# A helical minibinder against a sigma-70 family factor

The surface covered by the binder was a largely helical stretch in the C-terminal half of the target, a sigma-70 family RNA polymerase sigma factor from Holzapfeliella floricola. It combined aromatic and aliphatic side chains with exposed loop backbone and several charged groups. The binder had 83 residues and made its contacts mainly through two helices.

Target: MATFRRRGHNMEQAFNQALINSRVIHGAIKAAGIYHYRMDYQDFVQDGIINYANVYHKYAPQEEMTKINQLAFQKIKWQALDQLRKQMRQSVEVITTDEQWELFQDNNSFDISEIINQLSFSIQDKKRLIAIFDSGYTMVDLAKKENISTKHLQRLKQELRRQLTNN

Starting binder: SRRRRRRRRAFEEFKGRIKSVVTDLMKNFLKDIVKELIRAIDDPGGDSVEDFEKRADDNQKKLRQDIKSEVKELIVEFLDGID

Backbone model:
């Protein structure tokens, strides 16, 4: 009877010891470079509790608590590092899916007007230059729309080219 | 007309080239971030997370400058290709 019940009590006792010795668990997680600000911090704590309990259950009949805590600290730290490496590898794999890649590109999209707006042109000329990059306008069409000569628009284009190559 | 069709084709090629260059730069940036994370985790002796965050910020600034430079070159090529 006592032998049959010992594993059940030992595992309950092992989880109780993990809660009592929570400083070992948090210390091992911190030693792996995992800090409280992470949104997944409590997941590492829960895994640490399980790891502590397993070490206690395996070694408690034979080892002093000082040794059990040293073994638990090392195991929790190493497994936290391995979990971080898996998460990082998984994060790279997620980013490479077409859906997540498209979202990443949209969040980092580039706007031609941003470049043109930083250059030395009037507000009106910046508007004309941005319109050059519209697929609906030839230089002749745009010059007509803006009520300027095609020569004038070509000079704006050449000045844009000059400013882009000198900066 | 033929001139408008040529202009539209050049514009679509320009947009495609921008997307390709930005995509390649972003892929390289992400690969570098992952390498830095793995290296920081393999060094258990310090507070490497703050060091990583600083380098990642610097790398993102470099990424934006590299994108700007490459897009400026593509803009010049596009301007040279239209009449």
């Amino acid at each position: 009877m006592a032998t049959f019940r010992r594993r059940g009590h030992n595992m309950e006792q092992a989880f109780n010891q993990a809660l009592i010795n929570s400083r070992v668990i948090h210390g091992a997680i911190k030693a792996a470079g995992i800090y409280h600000y992470r949104m997944d911090y409590q997941d590492f704590v829960q895994d640490g509790i399980i790891n502590y309990a397993n070490v206690y259950h395996k070694y408690a009949p034979q080892e002093e608590m000082t040794k059990i805590n040293q073994l638990a600290f090392q195991k929790i730290k190493w497994q936290a590092l391995d979990q971080l490496r898996k998460q990082m590898r998984q994060s790279v794999e997620v980013i490479t899916t077409d859906e997540q890649w498209e979202l990443f590109q949209d969040n980092n999209s580039f706007d031609i007007s941003e470049i043109i707006n930083q250059l030395s042109f009037s507000i009106q000329d910046k508007k004309r230059l941005i319109a050059i990059f519209d697929s609906g306008y030839t230089m002749v069409d745009l010059a007509k729309k803006e009520n300027i000569s095609t020569k004038h628009l070509q000079r704006l284009k050449q000045e844009l080219r000059r400013q882009l190559t000198n900066n | 007309s033929r001139r408008r069709r040529r202009r539209r084709r050049a514009f679509e090629e320009f947009k495609g080239r921008i997307k390709s260059v930005v995509t390649d730069l972003m892929k390289n940036f992400l690969k570098d971030i992952v390498k830095e994370l793995i290296r920081a985790i393999d060094d258990p002796g310090g507070d490497s997370v703050e060091d990583f965050e600083k380098r990642a910020d610097d790398n993102q600034k470099k990424l934006r400058q590299d994108i700007k430079s490459e897009v400026k070159e593509l803009i010049v090529e596009f301007l040279d290709g239209i009449d």

All structures and binding effects described here were predicted by computation, not measured in a laboratory. Each round edited the working design, the best binder up to that point, and was compared with it.

## Round 1: R4Y + V34I + L79M

Following R4Y + V34I + L79M, the complex showed greatly impaired predicted binding. In the starting binder, Arg4 had formed a salt bridge with target Asp141, Val34 had touched target Val92, and Leu79 had lain among target Phe133, Lys157, Leu160 and Arg161. Tyrosine cannot form that bridge, but the variant could not be placed reliably on the target, and no single edit could be blamed. All were discarded.

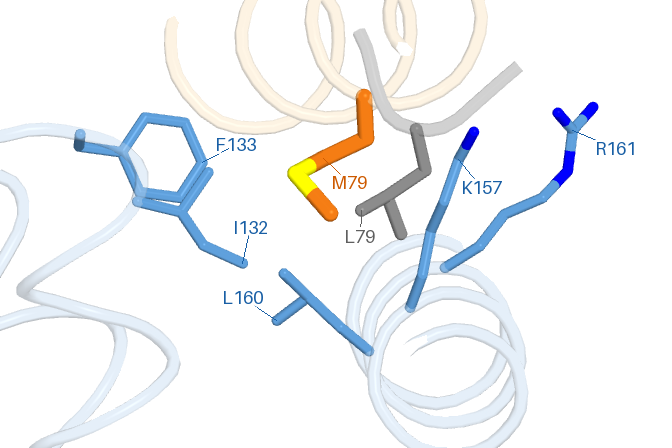
The L79M site with target Phe133, Lys157, Leu160 and Arg161; close-ups show the old side chain in gray, the new in orange and target residues in blue. Only one of the repeated predictions is pictured each time, with dashes for its possible hydrogen bonds; the discussion ignores those that don't recur across predictions.

## Round 2: G46K

With G46K in place, the binder appeared to match the working design in predicted binding. Neither glycine nor lysine at this loop position engaged the target consistently, so the added charge presumably found no partner. Gly46 stayed.

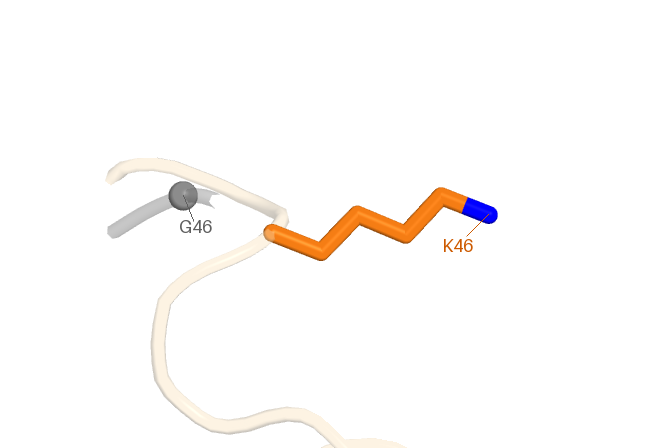
G46K, with the old binder overlaid on the new pose and no target residue near enough to draw.

## Round 3: F11L

Predicted affinity following F11L increased over that of the working design. Leucine, in the first helix, kept phenylalanine's contacts with target Phe133 and Ser135. The binder shifted, however, and its Arg7 and Arg8 reached target Gly136. A smaller hydrophobic side chain may have let the helix settle more comfortably against this loop. F11L was carried forward.

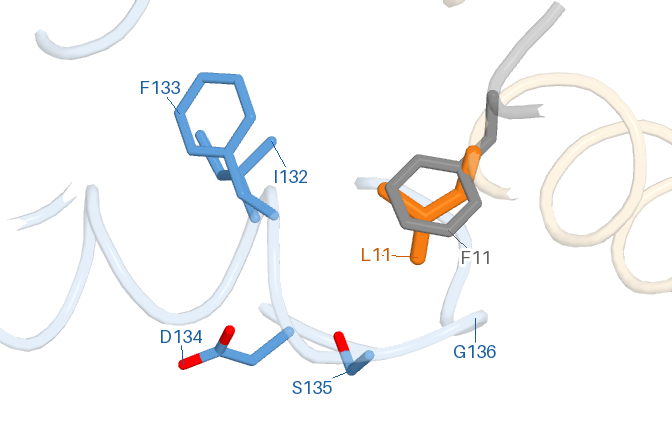
F11L beside target Phe133, Ser135 and Gly136.

## Round 4: I41L

Following I41L, modelled binding was essentially unchanged. Ile41, in the first helix, had only grazed target Arg85 and Met88, and leucine made no lasting contact. Such a marginal interaction apparently contributed little, and the edit was not kept.

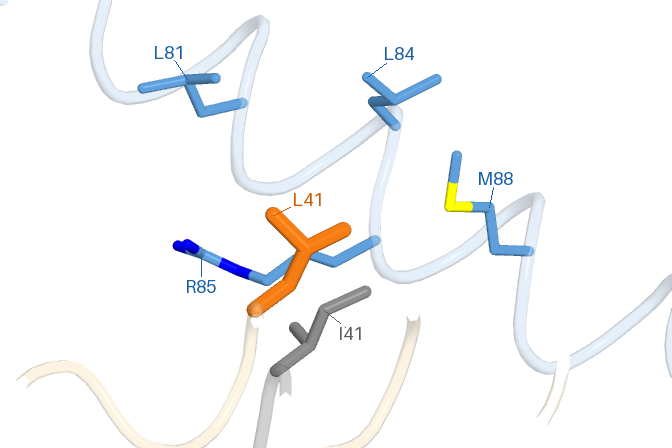
I41L with target Arg85 and Met88.

## Round 5: L11V + K72M + D80K

With L11V + K72M + D80K, the binder was predicted to underperform the working design. The shorter Val11 retained target Ser135 but lost Phe133, while Met72 touched target Ile115 and Leu164 as lysine had. Binder Asp80 had formed a salt bridge with target Arg161; lysine instead put a positive charge beside it, and binder Val76 also lost touch with that arginine. Repulsion and poorer packing were both plausible causes, and the set was dropped.

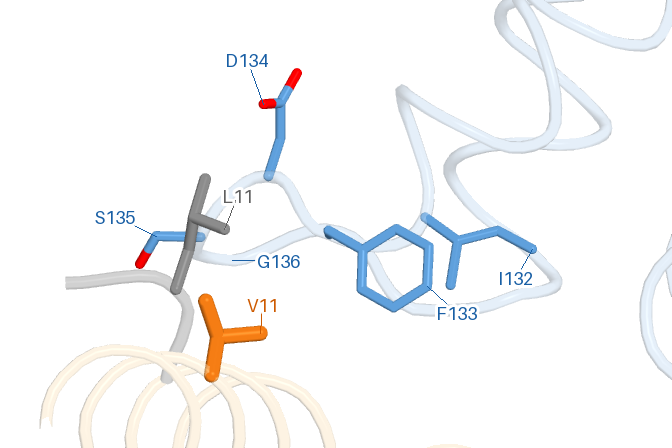
L11V with target Phe133 and Ser135.

## Round 6: I75M

Computed affinity rose following I75M, relative to the working design. Ile75, in the second helix, had touched target Phe133 and Leu164. Methionine kept both and also reached Ile112, Ile115 and Ile116, while binder Arg7 gained contact with target Thr138. The longer, flexible, unbranched side chain probably filled a hydrophobic pocket that isoleucine had only partly occupied. Met75 joined Leu11 in the working design.

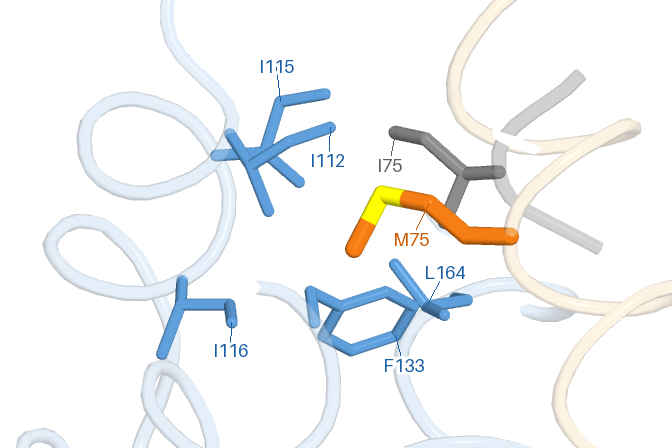
I75M among target Ile112, Ile115, Ile116, Phe133 and Leu164.

## Round 7: L30I

Following L30I, the complex showed about the same predicted binding. Leu30, in the first helix, had rested against target Ile95, Trp101 and Phe104. Isoleucine lost the tryptophan but held the others, suggesting that this patch tolerated some change in hydrophobic shape. Leu30 remained.

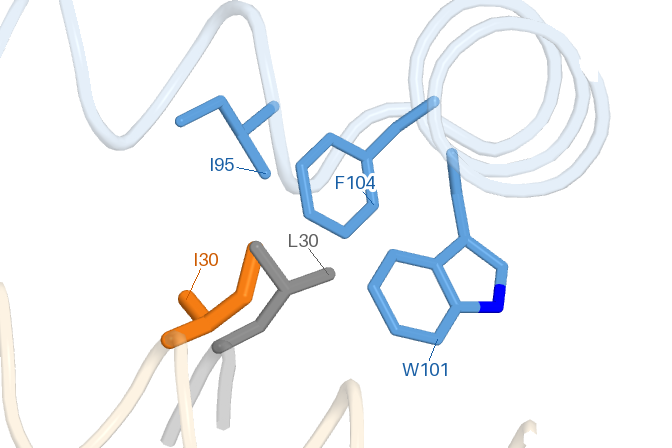
L30I with target Ile95, Trp101 and Phe104.

## Round 8: R7K + F14Y + K72N

With R7K + F14Y + K72N in place, the binder fell far below the working design in modelled binding. Lys7 preserved arginine's hydrogen bonds to the backbone of target Ile132 and Tyr137 and added one to Asp134, but no longer lay against Gly136 or Thr138. Tyr14 kept target Ile112 and lost Phe133. Asn72 touched target Leu164, giving up lysine's contact with Ile115 and its hydrogen bond to the Asn167 backbone.

The binder also shifted, drawing its Met26 and Lys27 off target Trp101. New interactions, including a salt bridge from binder Lys19 to target Asp98, apparently could not make up for the disturbed packing. The edits were rejected together, their separate effects unknown.

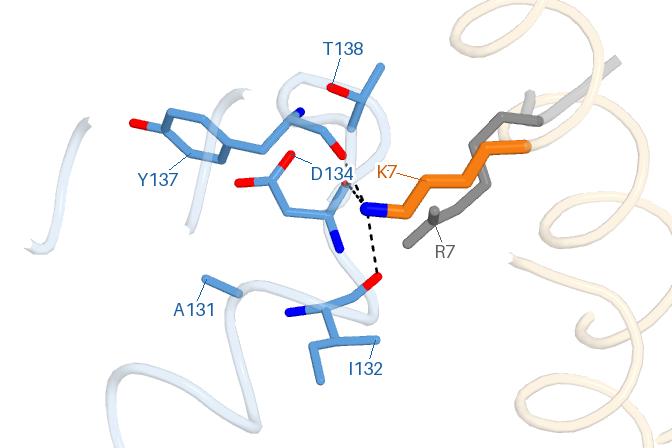
R7K near target Ile132, Asp134, Tyr137 and Thr138, with the old binder overlaid on the new pose.

## Round 9: I41L

Predicted affinity was maintained following I41L, now tried with Met75 present. Leucine again gave up isoleucine's contacts with target Arg85 and Met88, and the pose moved. This reinforced the impression that position 41 was peripheral, and isoleucine stayed.

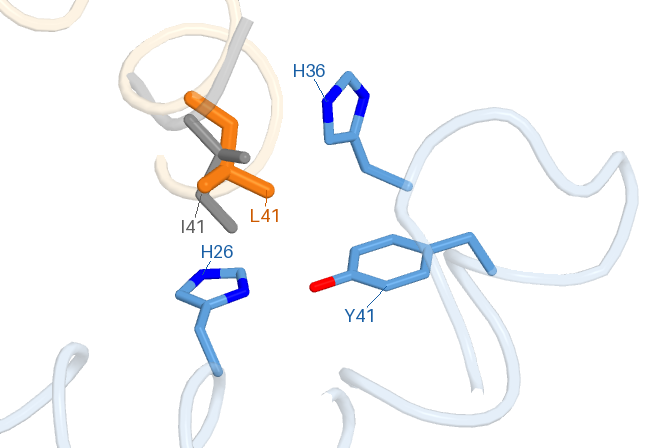
I41L with target His26, His36 and Tyr41, the old binder overlaid on the new pose.

## Round 10: S48A

Following S48A, computed binding showed no clear change. Removing the hydroxyl from this loop residue cost no interaction, since neither side chain stayed on the target. Binder Val34 and Ile38 gained contacts with target Met88 and Arg85, respectively, without evident benefit. The edit was set aside.

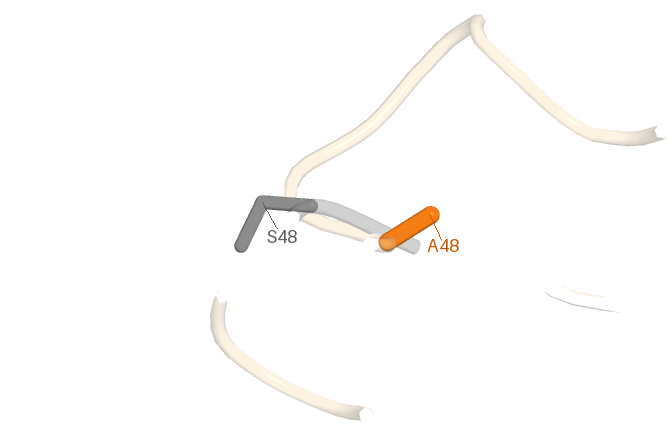
S48A, with the old binder overlaid on the new pose and no target residue within drawing range.

## Round 11: M75F

With M75F in place, the binder was expected to bind far more weakly than the working design. Methionine had fitted among target Ile112, Ile115, Ile116, Phe133 and Leu164, whereas phenylalanine yielded no dependable bound arrangement. Its broad, rigid ring probably could not enter the space that suited a flexible chain. Hydrophobicity alone seemed insufficient here, and Met75 was retained.

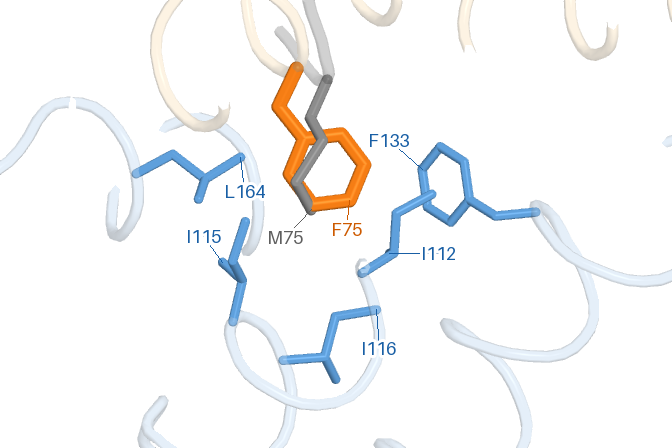
M75F with target Ile112, Ile115, Ile116, Phe133 and Leu164.

## Round 12: R7F

Modelled affinity following R7F stayed level with that of the working design. Phenylalanine lay against target Gly136, Tyr137 and Thr138 as arginine had, but could not donate the hydrogen bonds to the Ile132 and Tyr137 backbone. Binder Leu11 also lost target Ser135. Covering this loop may have mattered more than hydrogen bonding to it. Arg7 was kept.

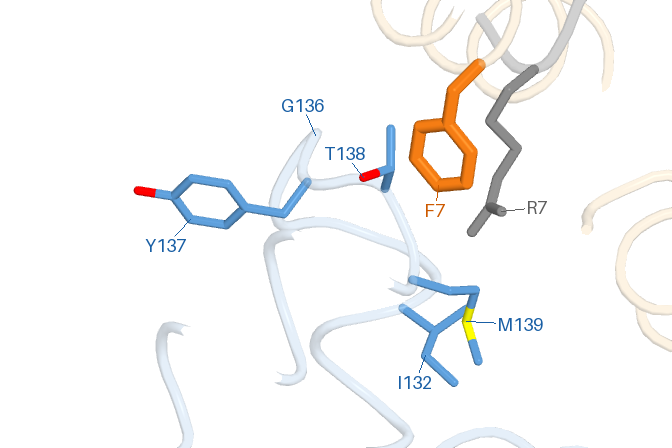
R7F beside target Ile132, Gly136, Tyr137 and Thr138.

## Round 13: F29L

Following F29L, the complex showed essentially unaltered predicted binding. Neither residue at this first-helix position held a persistent target contact. The neighboring binder Leu30 lost target Phe104 at no apparent cost, and the edit was not adopted.

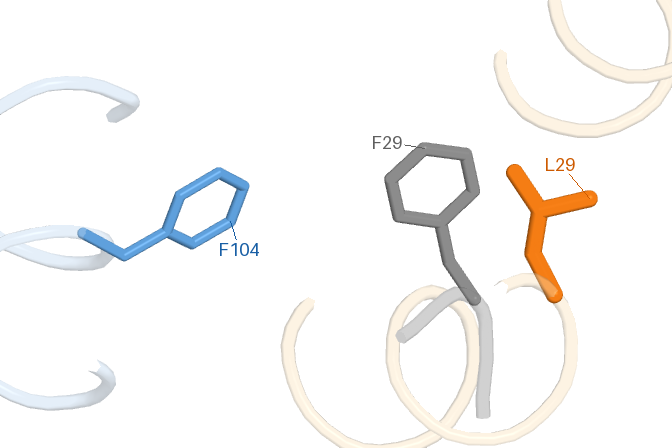
F29L near target Phe104.

## Round 14: F29M

With F29M in place, the binder appeared to equal the working design in computed binding. The pose shifted, but methionine likewise found no regular partner. Position 29 thus seemed to accept varied hydrophobic shapes, and phenylalanine remained.

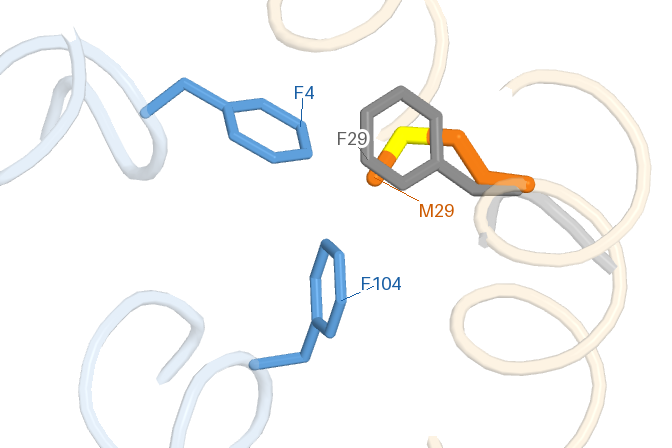
F29M with target Phe4 and Phe104, the old binder overlaid on the new pose.

## Round 15: R4N + L11Y + L79I

Predicted affinity decreased following R4N + L11Y + L79I, with the working design as reference. The neutral Asn4 lost the salt bridge to target Asp141. Tyr11 kept leucine's partners, added target Asp134 and hydrogen-bonded to the Phe133 backbone, though it restored aromatic bulk where leucine had been preferred to phenylalanine. Ile79 gained a backbone hydrogen bond to target Lys157 but lost Leu160. Any of the edits could have contributed to the decline, and none was carried forward.

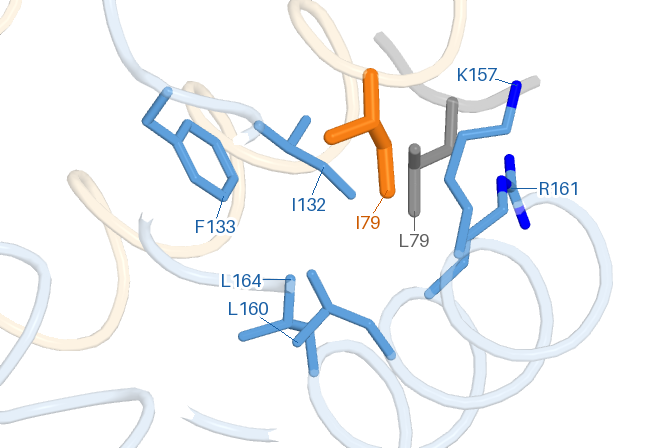
L79I with target Phe133, Lys157, Leu160 and Arg161.

## Round 16: S48E

Following S48E, modelled binding was much as before. Glutamate, like serine and alanine, stayed clear of the target at this loop position. Binder Arg8 lost target Gly136, as it had in several other neutral rounds, so that contact was probably dispensable. Ser48 was retained.

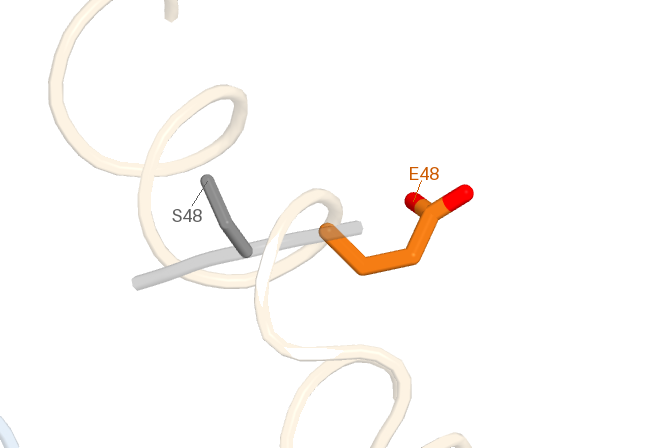
S48E, with the old binder overlaid on the new pose and no target residue close enough to show.

## Round 17: V22Q + A40V + E53L

With V22Q + A40V + E53L in place, the binder was predicted to outbind the working design. Val22, in the first helix, had made no sustained contact. The longer, polar glutamine reached target Ser109 and hydrogen-bonded to the backbone of Phe110, although binder Val71 lost its contact with Phe110.

Positions 40 and 53 remained off the interface before and after. The new hydrogen bond was the most visible explanation, but effects of Val40 or Leu53 on the binder's own fold could not be excluded. All three edits entered the working design.

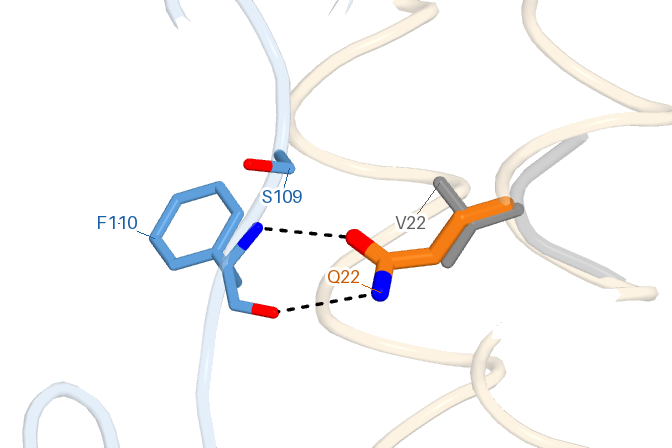
V22Q beside target Ser109 and Phe110, with the old binder overlaid on the new pose.

## Round 18: M26S + K27R + F78Y

Computed affinity following M26S + K27R + F78Y was comparable to that of the working design. Met26 had spanned target Trp101, Phe104, Gln105, Asn108 and Ser109, whereas the small serine touched only Phe104. Arg27 kept lysine's contact with Trp101. Tyr78 stayed on target Phe133 and added packing and a hydrogen bond at Ile132, the latter to its backbone. Gains may have offset losses, but the edits were not tested separately. They were not kept.

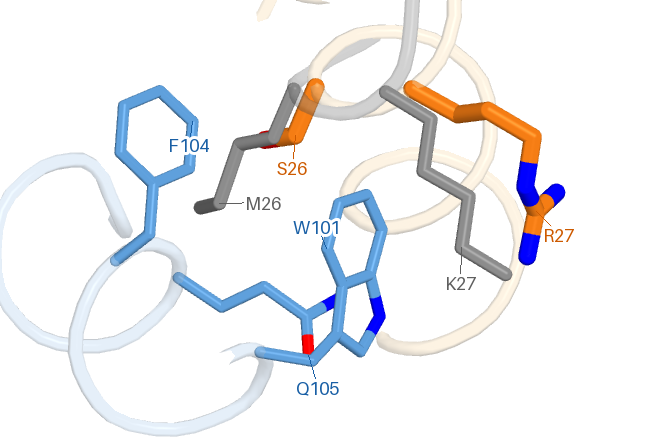
M26S + K27R with target Trp101, Phe104 and Gln105, the old binder overlaid on the new pose.

## The resulting design

The best design came from round 17 and carried F11L + V22Q + A40V + E53L + I75M. Its predicted binding was far better than that of the starting binder, and its interface was modelled with confidence.

Final binder: SRRRRRRRRALEEFKGRIKSVQTDLMKNFLKDIVKELIRVIDDPGGDSVEDFLKRADDNQKKLRQDIKSEVKELMVEFLDGID

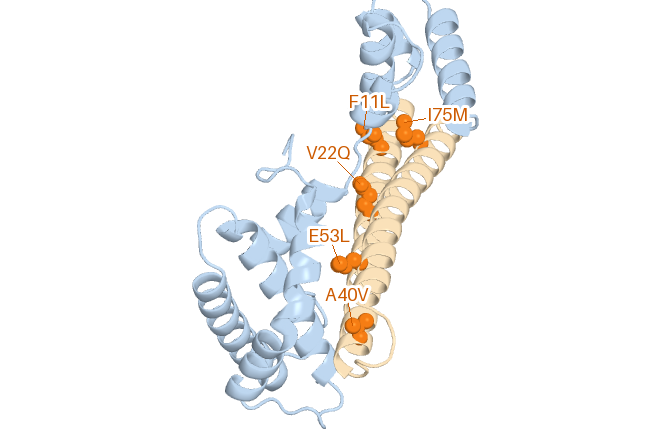
The whole final complex, with the target in pale blue, the binder in pale orange and side chains that differ from the start as orange spheres.

## What the target wanted from a binder

The predictions favored well-fitted hydrophobic side chains around target Phe133, which binder Leu11, Phe14, Met75, Phe78 and Leu79 all touched. The clearest preferences were for flexible methionine at position 75, in the pocket lined by target Ile112, Ile115, Ile116 and Leu164, and for leucine over phenylalanine at position 11. Binder Met26 and Leu30 covered target Trp101 and Phe104, a seemingly more forgiving patch.

Around this core, the favored design paired binder Arg4 with target Asp141 and binder Asp80 with target Arg161, and offered Gln22 to the backbone of target Phe110, though none of these was tested alone. Position 7 accepted arginine or phenylalanine, while the edits at positions 29, 41, 46 and 48 made little difference. The predictions argued most directly against a phenylalanine ring at position 75 and, more tentatively, against removing the salt bridges, placing a positive charge beside target Arg161 or giving up packing on target Phe133.